Mutating a minibinder against a ribonuclease H-like domain

A tyrosine projects from one of the target's helices, and both helices of the starting binder gather around its ring. The target is a ribonuclease H-like domain protein from an unclassified Caudoviricetes virus, and the binder is a miniprotein of 65 residues. Nothing here is measured at the bench: structures and binding effects alike are computed predictions.

The target sequence, possibly a single domain of the protein: MNVSIFTDASYDSSMNTGAAGAGAWIKSNAIRGNACRYSKGFRCKDANHAELRAILLGLAQAIKLHDNSTDNLYIVTSDSDTAIDWVLGIKSCPSGAVDMIKYIKGLISKYQVQFNRIKSHRGTCTPRNAVNETVDRMAKSEMRKIRDESLRKKVA

The starting binder: QMSKKEEKKMKKSLYSIFFGDDPSSSATPISDDSSGSSEEAARKAQKEAFKLVFKIMLEIAKKNQ

The predicted pose of the binder on its target:
Amino acid sequence: MNVSIFTDASYDSSMNTGAAGAGAWIKSNAIRGNACRYSKGFRCKDANHAELRAILLGLAQAIKLHDNSTDNLYIVTSDSDTAIDWVLGIKSCPSGAVDMIKYIKGLISKYQVQFNRIKSHRGTCTPRNAVNETVDRMAKSEMRKIRDESLRKKVA
Amino acid sequence: QMSKKEEKKMKKSLYSIFFGDDPSSSATPISDDSSGSSEEAARKAQKEAFKLVFKIMLEIAKKNQ
């Protein structure tokens, strides 16, 4: 069975808080009704670490939602060519990303995983672009929540 | 073969990835329903995803002995 996973991340580049968010959208014939959505706020080093974390979290959630089945094809769609290139070994990753990539590769070693590349900010002209915009909004919402909490703690 | 020290470090790293440094920011499904059972289901799913990845990494380390 094909399991479609869209992931995206957001990273605070303006307030220097390290705030980030990950979003994931998961759909398959086993998921009745609307897609399953997952989002999480966190802190991290930079935008690329946030993208890797979104991929790991989205893929792990999708596999768990499908009872850890090795018979499925898990298809991860991301607009981060850098994160995909690092995971696939097309480009060398920085030393700080090695552990995250190792965990993603651990999942790839057991499950059937494919990556699809999508260009960001293409609007909603296709169904896949509309999903990517939805996941982008989810990631931004989580990042802003973490950023606002960080700024509120500084004032308090 | 992975040592107990290396296993503990990996577990801590994975735990931080799935649960973060802020426990109040736990992953929850976005829904119109704000019931407590929905939040508990999301926390369980997050914990199960963490266990999945940790188990796989231990299996890989065991195979490389």

That tyrosine is target Tyr103. Binder Met10, Leu14 and Ile17, on the first helix, rest against it, as does Met57 on the second, while binder Ser13 hydrogen bonds to it. Nearby, binder Phe18 covers target Leu57 and Ala60, and binder Glu48 and Glu59 form salt bridges with target Lys64 and Lys110, respectively. Each step mutates the best design so far, called the reference, which at first is the starting binder.

Step 1. In terms of binding the target, p.Phe18Gln is predicted to make the binder far inferior to the reference. The original ring lies against target Leu57 and Ala60, whereas the variant cannot be placed on the target with any certainty. A polar amide is probably a poor substitute on this hydrophobic surface. Phe18 stays.

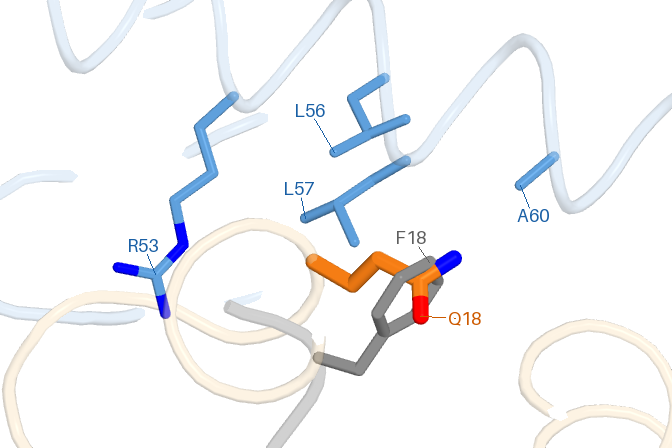
The p.Phe18Gln variant is laid onto the earlier pose near target Arg53, Leu56, Leu57 and Ala60, with the old side chain gray, the new one orange and target residues blue. These views use one predicted model apiece and draw its polar contacts as dashes; a bond that most other predictions lack is treated as absent in the text.

Step 2. Versus the reference, p.Pro29Tyr is predicted to bind better. Position 29 belongs to the strand between the binder's helices. Proline only grazes target Arg37, while tyrosine settles against target Tyr38. The aromatic contact may explain the gain, as may the removal of proline, whose constrained backbone suits strands poorly. This variant becomes the reference.

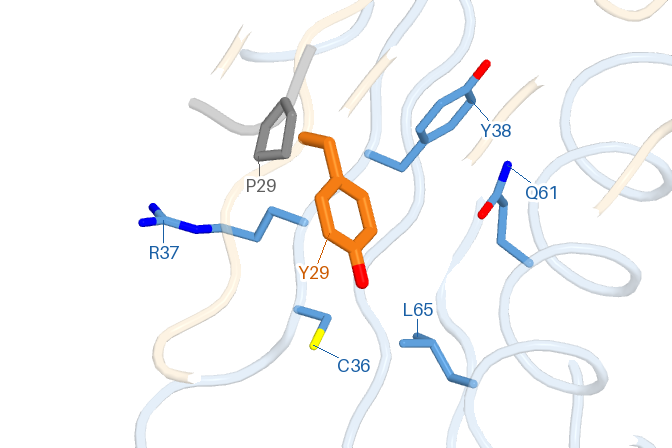
Binder p.Pro29Tyr is shown with target Cys36, Arg37, Tyr38, Gln61 and Leu65.

Step 3. As a variant of the reference, p.Leu14Ala is modelled as a much weaker binder. Leucine reaches from the first helix to target Tyr103, but alanine hardly gets there, and binder Met10 also loses its contact with that ring. Small gains elsewhere, around binder Asp32 and Gln46, apparently cannot make up for uncovering the tyrosine. Leu14 stays.

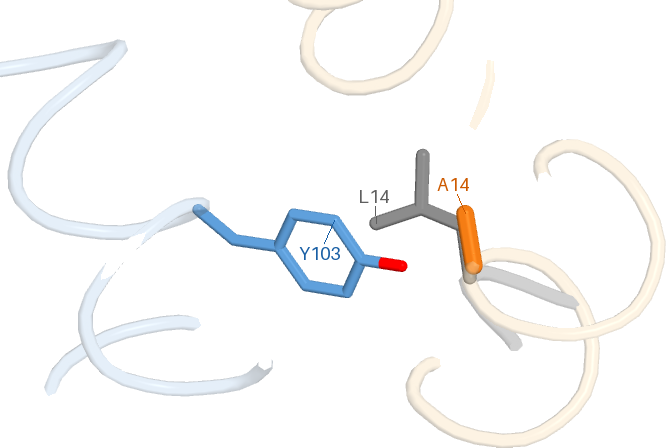
Binder p.Leu14Ala appears beside target Tyr103.

Step 4. The computed binding verdict for p.Ala27Glu: worsened. On the binder strand, alanine touches target Tyr38 and Lys40. Glutamate forms a salt bridge with the lysine but leaves the tyrosine, and binder Thr28 loses its hydrogen bond to target Glu142. A larger, acidic side chain may sit awkwardly so near that glutamate. A new salt bridge does not guarantee a net gain, and the mutation is dropped.

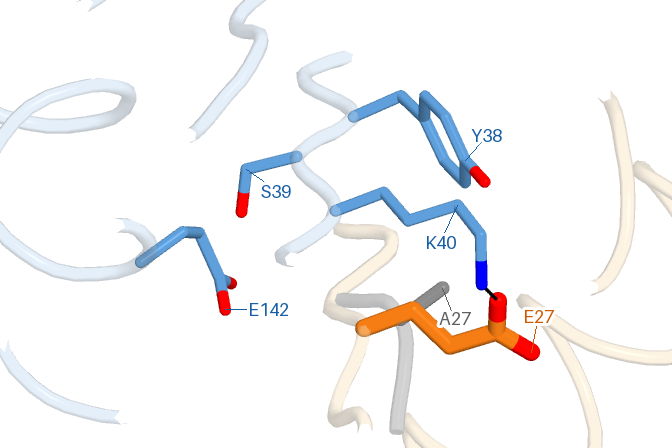
Binder p.Ala27Glu is drawn with target Tyr38, Ser39, Lys40 and Glu142.

Step 5. The p.Leu14Phe + p.Ile30Tyr + p.Glu48Arg variant shows much poorer predicted binding. Each position keeps its target partner: Tyr103, Arg37 and Lys64, respectively. However, binder Met10 and Ser13 lose their hold on target Tyr103, and binder Ile17 leaves target Leu56. The bulkier Phe14 may unsettle the first helix, but the three mutations cannot be separated here. None is kept.

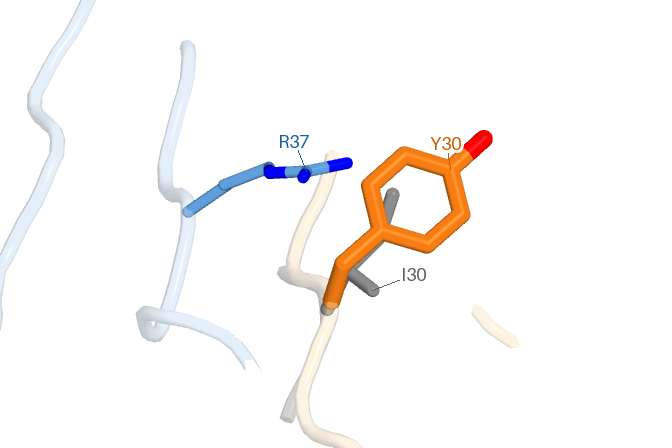
Binder p.Ile30Tyr appears beside target Arg37.

Step 6. For binding the target, p.Thr28Ser + p.Met57Ile + p.Ile60Glu is expected to make the binder inferior to the reference. Binder Ser28 keeps the backbone pairing with target Ser39 but lacks threonine's hydrogen bond to target Glu142. On the binder's second helix, Ile57 retains target Tyr103 and loses Lys102, while Glu60 trades a close fit against target Gly106 for a hydrogen bond to Ser109. Thinner nonpolar contact is a plausible cause, though no single mutation can be blamed. The reference stands.

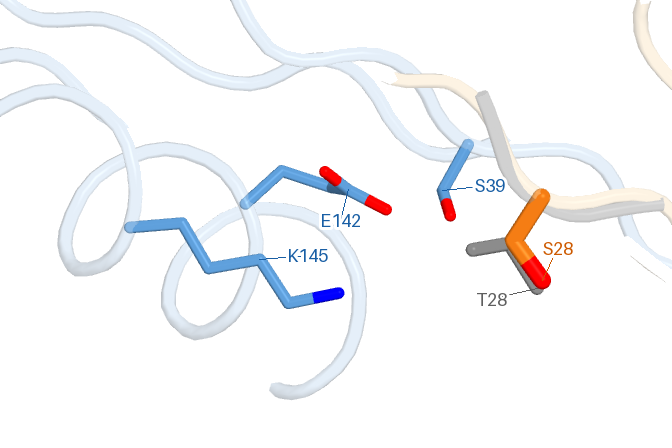
Binder p.Thr28Ser is shown with target Ser39, Glu142 and Lys145.

Step 7. Compared with the reference, p.Gln46Gly + p.Glu48Lys is predicted to bind about equally well. Both sites are on the binder's second helix. Glycine gives up glutamine's contact with target Tyr38 and merely brushes Gln61, while lysine lies along target Lys64 as glutamate did. Tolerance of a lost side chain and a reversed charge suggests that neither original residue is essential. The pair is not adopted.

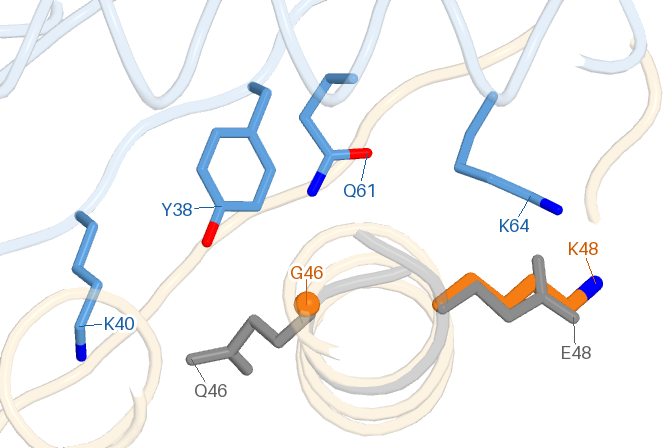
Binder p.Gln46Gly + p.Glu48Lys is drawn with target Tyr38, Lys40, Gln61 and Lys64.

Step 8. As a variant of the reference, p.Phe19Val + p.Ser26Thr + p.Gln46Phe is computed to be a stronger binder. Binder Val19 preserves the backbone hydrogen bond to target Lys40. Where binder Ser26 only skims the surface, Thr26 pairs its backbone with target Gly41, hydrogen bonds to Glu142 and leans on Lys145. Binder Phe46 spreads beyond target Tyr38 to Ser39, Lys40 and Leu57. Threonine's preference for strands could help, as could the broad ring, so the credit belongs to the set. All three enter the reference.

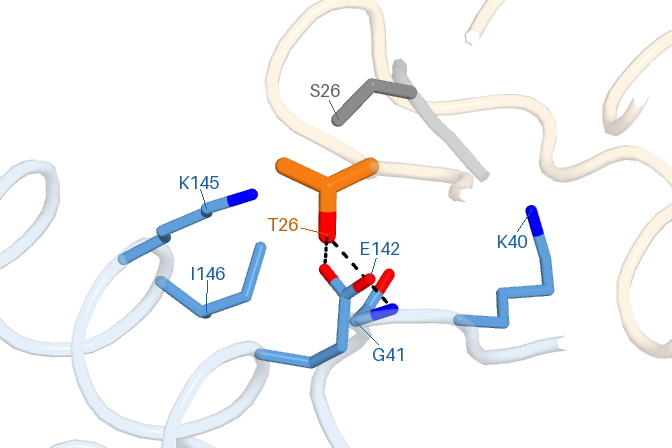
Binder p.Ser26Thr appears with target Lys40, Gly41, Glu142, Lys145 and Ile146.

Step 9. The predicted binding verdict for p.Thr26Ser + p.Leu52Lys: greatly worsened. The first mutation removes the threonine beside target Gly41 and Glu142. The second puts a charge on the second helix, where leucine nestles against target Ile63, Lys64 and Asn68. No reliable bound arrangement emerges, so there are no new contacts to read. Partly burying a lysine could be costly, but either mutation may contribute, and both are discarded.

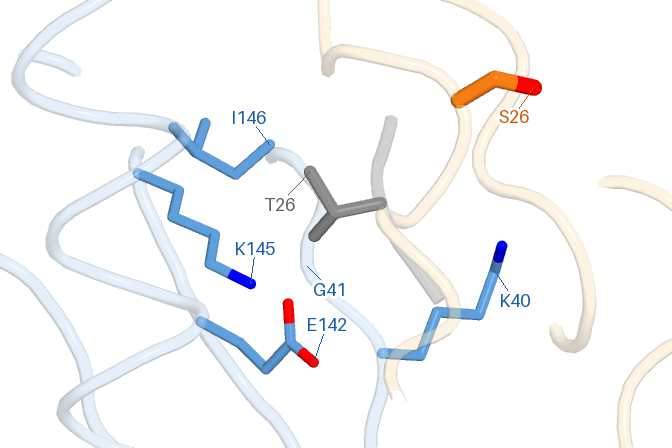
Binder p.Thr26Ser is laid onto the earlier pose beside target Lys40, Gly41, Glu142 and Lys145.

Step 10. The p.Ala27Gly variant shows essentially unchanged binding in the prediction. In the current reference, alanine makes only glancing contact with target Ser39, Lys40 and Glu142, and glycine does the same. Binder Thr26 loses its hydrogen bonds to target Gly41 and Glu142, while binder Ser25 and Ala45 gain backbone bonds to target Lys40 and Gln61. These may compensate, or the threonine's bonds may matter less than they appear to. Ala27 stays.

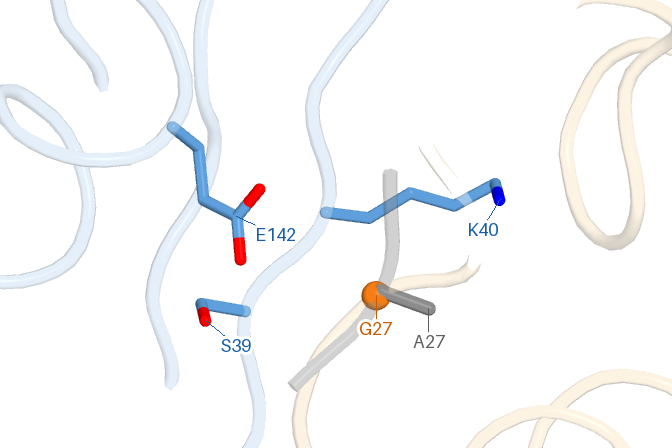
Binder p.Ala27Gly is shown with target Ser39, Lys40 and Glu142.

Step 11. In terms of binding, p.Phe46Ser is predicted to leave the binder on par with the reference. The ring's broad contact with target Tyr38, Ser39, Lys40 and Leu57 gives way to a hydrogen bond with Tyr38, and binder Ser25 picks up hydrogen bonds to target Lys40 and Gly41. The ring seems dispensable, which hints that the gain in step 8 does not depend on it. The reference is unchanged.

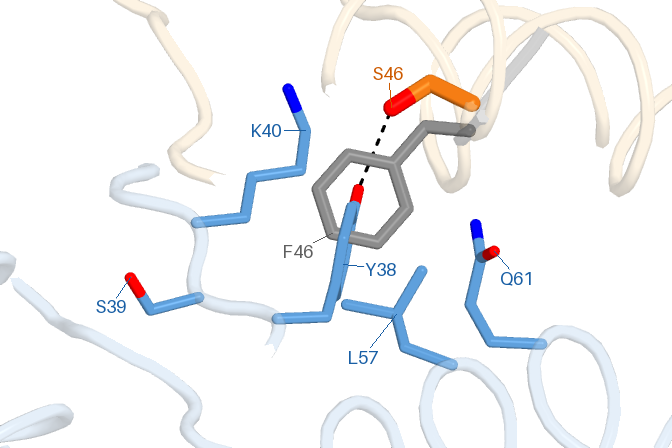
Binder p.Phe46Ser is drawn with target Tyr38, Ser39, Lys40, Leu57 and Gln61.

Step 12. Versus the reference, p.Ile30Met is expected to bind about as well. Both residues pair backbone to backbone with target Arg37 and lie against it. Strand pairing uses main-chain atoms, which probably explains why another aliphatic side chain serves. Ile30 is retained.

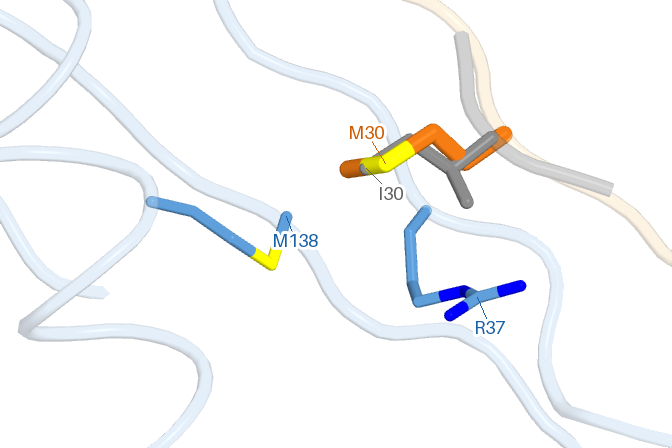
Binder p.Ile30Met appears beside target Arg37.

Step 13. As a variant of the reference, p.Ala45Tyr is modelled as a similarly effective binder. From the second helix, either side chain touches target Tyr38, and with the larger one binder Tyr29 loses contact with target Cys36. The added bulk finds no new partner, and Ala45 stays.

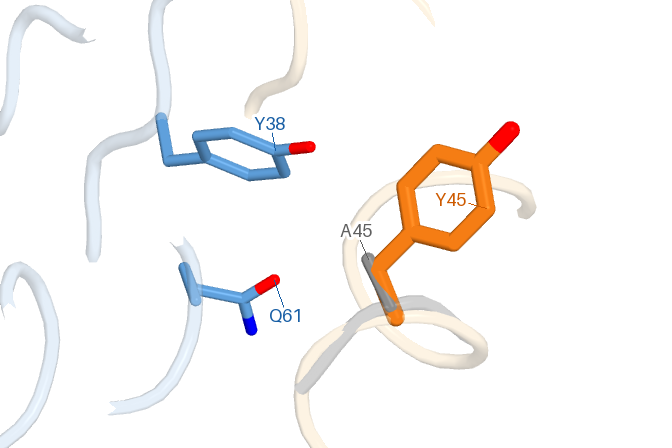
Binder p.Ala45Tyr is shown with target Tyr38 and Gln61.

Step 14. The computed binding verdict for p.Ser25Asp + p.Phe46Ser: improved. In the loop before the binder strand, serine scarcely meets target Lys40, Gly41 and Ile146, whereas aspartate rests against target Phe42. Binder Ser46 again replaces the ring's contacts with a hydrogen bond to target Tyr38, and binder Glu48 gains a salt bridge to target Lys64. Since p.Phe46Ser alone is neutral in step 11, Asp25 is the likely source of the gain, at least alongside Ser46. Its charge may suit the nearby target Lys40 and Lys145, although it shows no salt bridge. Both mutations enter the reference.

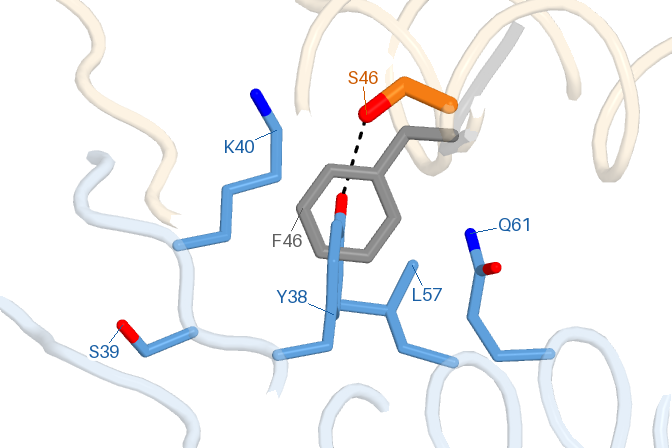
Binder p.Phe46Ser appears among target Tyr38, Ser39, Lys40, Leu57 and Gln61.

Step 15. The p.Thr28Ser + p.Tyr29Phe variant shows about the same predicted binding. Binder Ser28 remains paired with target Ser39 but again loses the bond to Glu142. Binder Phe29 keeps the contacts with target Cys36 and Tyr38 and adds Leu65. Unless these effects cancel, the bond to Glu142 is dispensable, which would point to the helix mutations as the trouble in step 6. Neither mutation is kept.

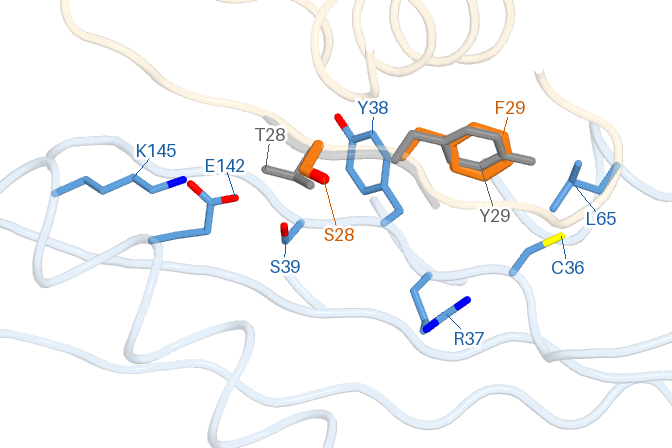
Binder p.Thr28Ser + p.Tyr29Phe is drawn with target Cys36, Tyr38, Ser39, Leu65 and Glu142.

Step 16. For binding the target, p.Asp25Leu is predicted to make the binder inferior to the reference. Leucine loses aspartate's contact with target Phe42 and only grazes Ile146, and binder Thr26 loses a hydrogen bond to target Gly41. Aspartate has now fared better than both serine and leucine, suggesting that this loop benefits from a short acidic side chain. Asp25 stays.

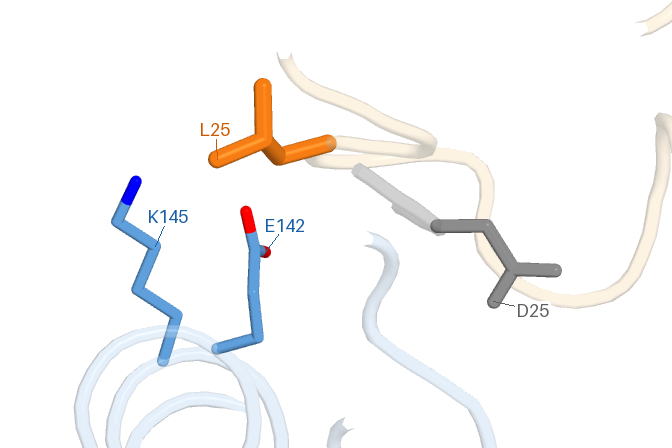
Binder p.Asp25Leu is shown near target Glu142 and Lys145, with the old binder laid onto the new pose.

Step 17. Against the reference, p.Tyr29Phe + p.Ile56Phe is computed to bind about equally well. Binder Phe29 again adds target Leu65 to Cys36 and Tyr38. On the second helix, Phe56 keeps target Leu107 and Lys110 while exchanging Tyr111 for Gly106. The hydroxyl of binder Tyr29 appears unnecessary, and position 56 seems to have room for a ring. The reference stands.

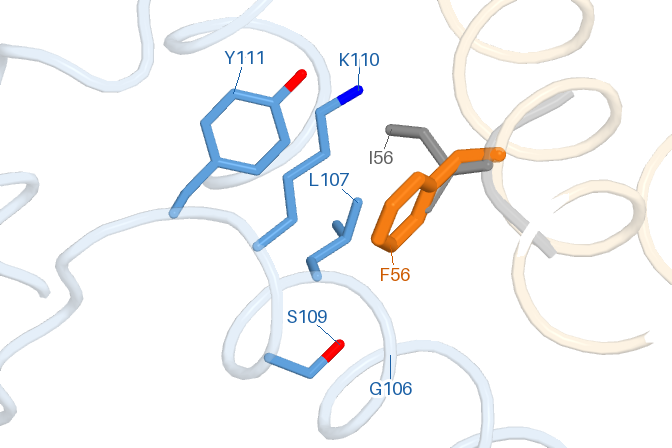
Binder p.Ile56Phe appears with target Gly106, Leu107, Ser109, Lys110 and Tyr111.

Step 18. As a variant of the reference, p.Ile30Leu is expected to be a comparably effective binder. Like isoleucine and methionine, leucine maintains both the backbone pairing and the side-chain contact with target Arg37. Branching seems to matter little here, and Ile30 stays.

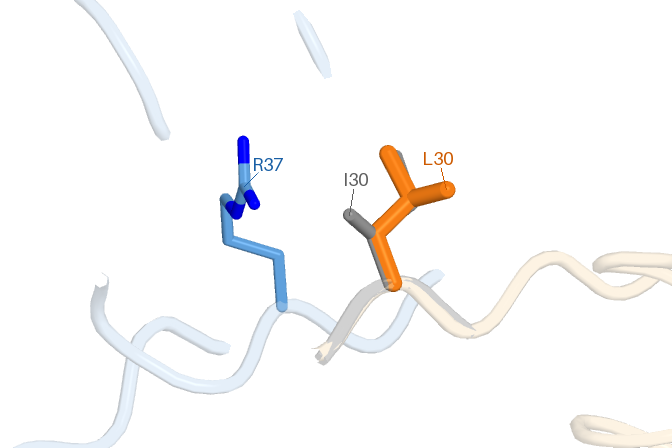
Binder p.Ile30Leu is drawn beside target Arg37.

Step 19. The predicted binding verdict for p.Phe18Met + p.Asp25Ser + p.Asp32Met: worsened. Binder Met18 holds target Leu57 but loses Leu56 and Ala60, and binder Ser25 lets go of target Phe42. In the loop after the strand, Met32 cannot reproduce aspartate's hydrogen bonds to target Asn34. Binder Ser13 and Ser16 also lose their bonds to target Tyr103 and Arg53. Every mutation removes something, so the cost cannot be assigned to one, and none is kept.

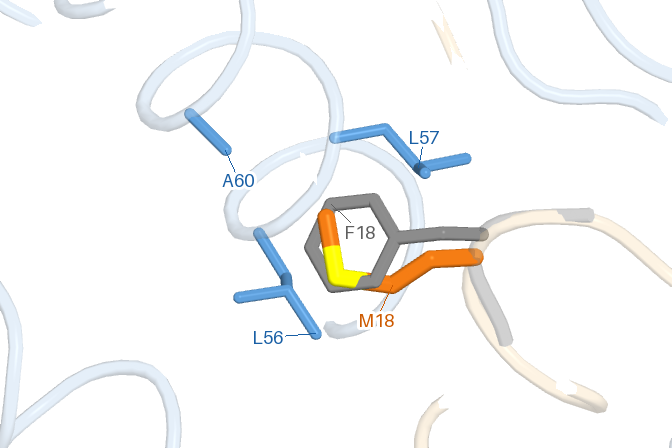
Binder p.Phe18Met is shown with target Leu56, Leu57 and Ala60.

The best design overall is the reference from step 14, which differs from the start by p.Phe19Val + p.Ser25Asp + p.Ser26Thr + p.Pro29Tyr + p.Gln46Ser. It is predicted to bind far better than the starting binder, and its interface is modelled with confidence.

The final binder: QMSKKEEKKMKKSLYSIFVGDDPSDTATYISDDSSGSSEEAARKASKEAFKLVFKIMLEIAKKNQ

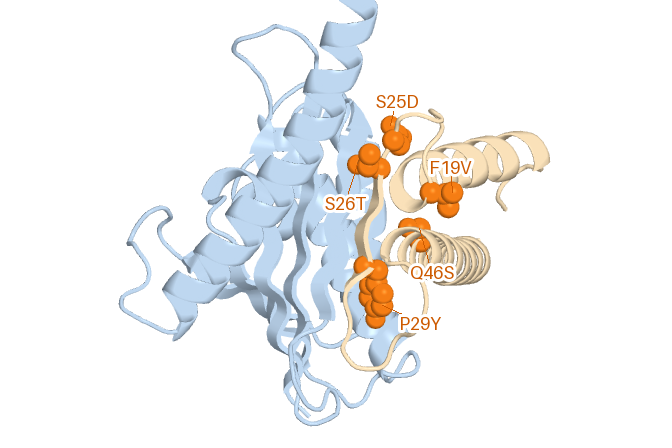
The whole final complex is shown with the target pale blue, the binder pale orange and the side chains that differ from the start as orange spheres.

The predictions favor a binder that covers the target's helical face with well-fitted hydrophobic side chains. That means Leu14 against target Tyr103, supported by binder Met10, Ser13 and Ile17, and Phe18 over target Leu56, Leu57 and Ala60. Alanine at binder position 14 and glutamine at 18 are the clearest things to avoid. Binder Leu52, Met57 and Ile60 are also worth preserving, with no charge at 52 or 60, although that evidence comes only from combined mutations.

They also favor a binder strand paired along target Arg37 to Gly41. On the binder, this calls for aspartate at 25, probably threonine at 26, a small residue rather than glutamate at 27, an aromatic ring rather than proline at 29, and isoleucine, leucine or methionine at 30. Binder positions 45, 46 and 48 appear permissive, and extra bulk at 45 or 46 brings no clear predicted benefit.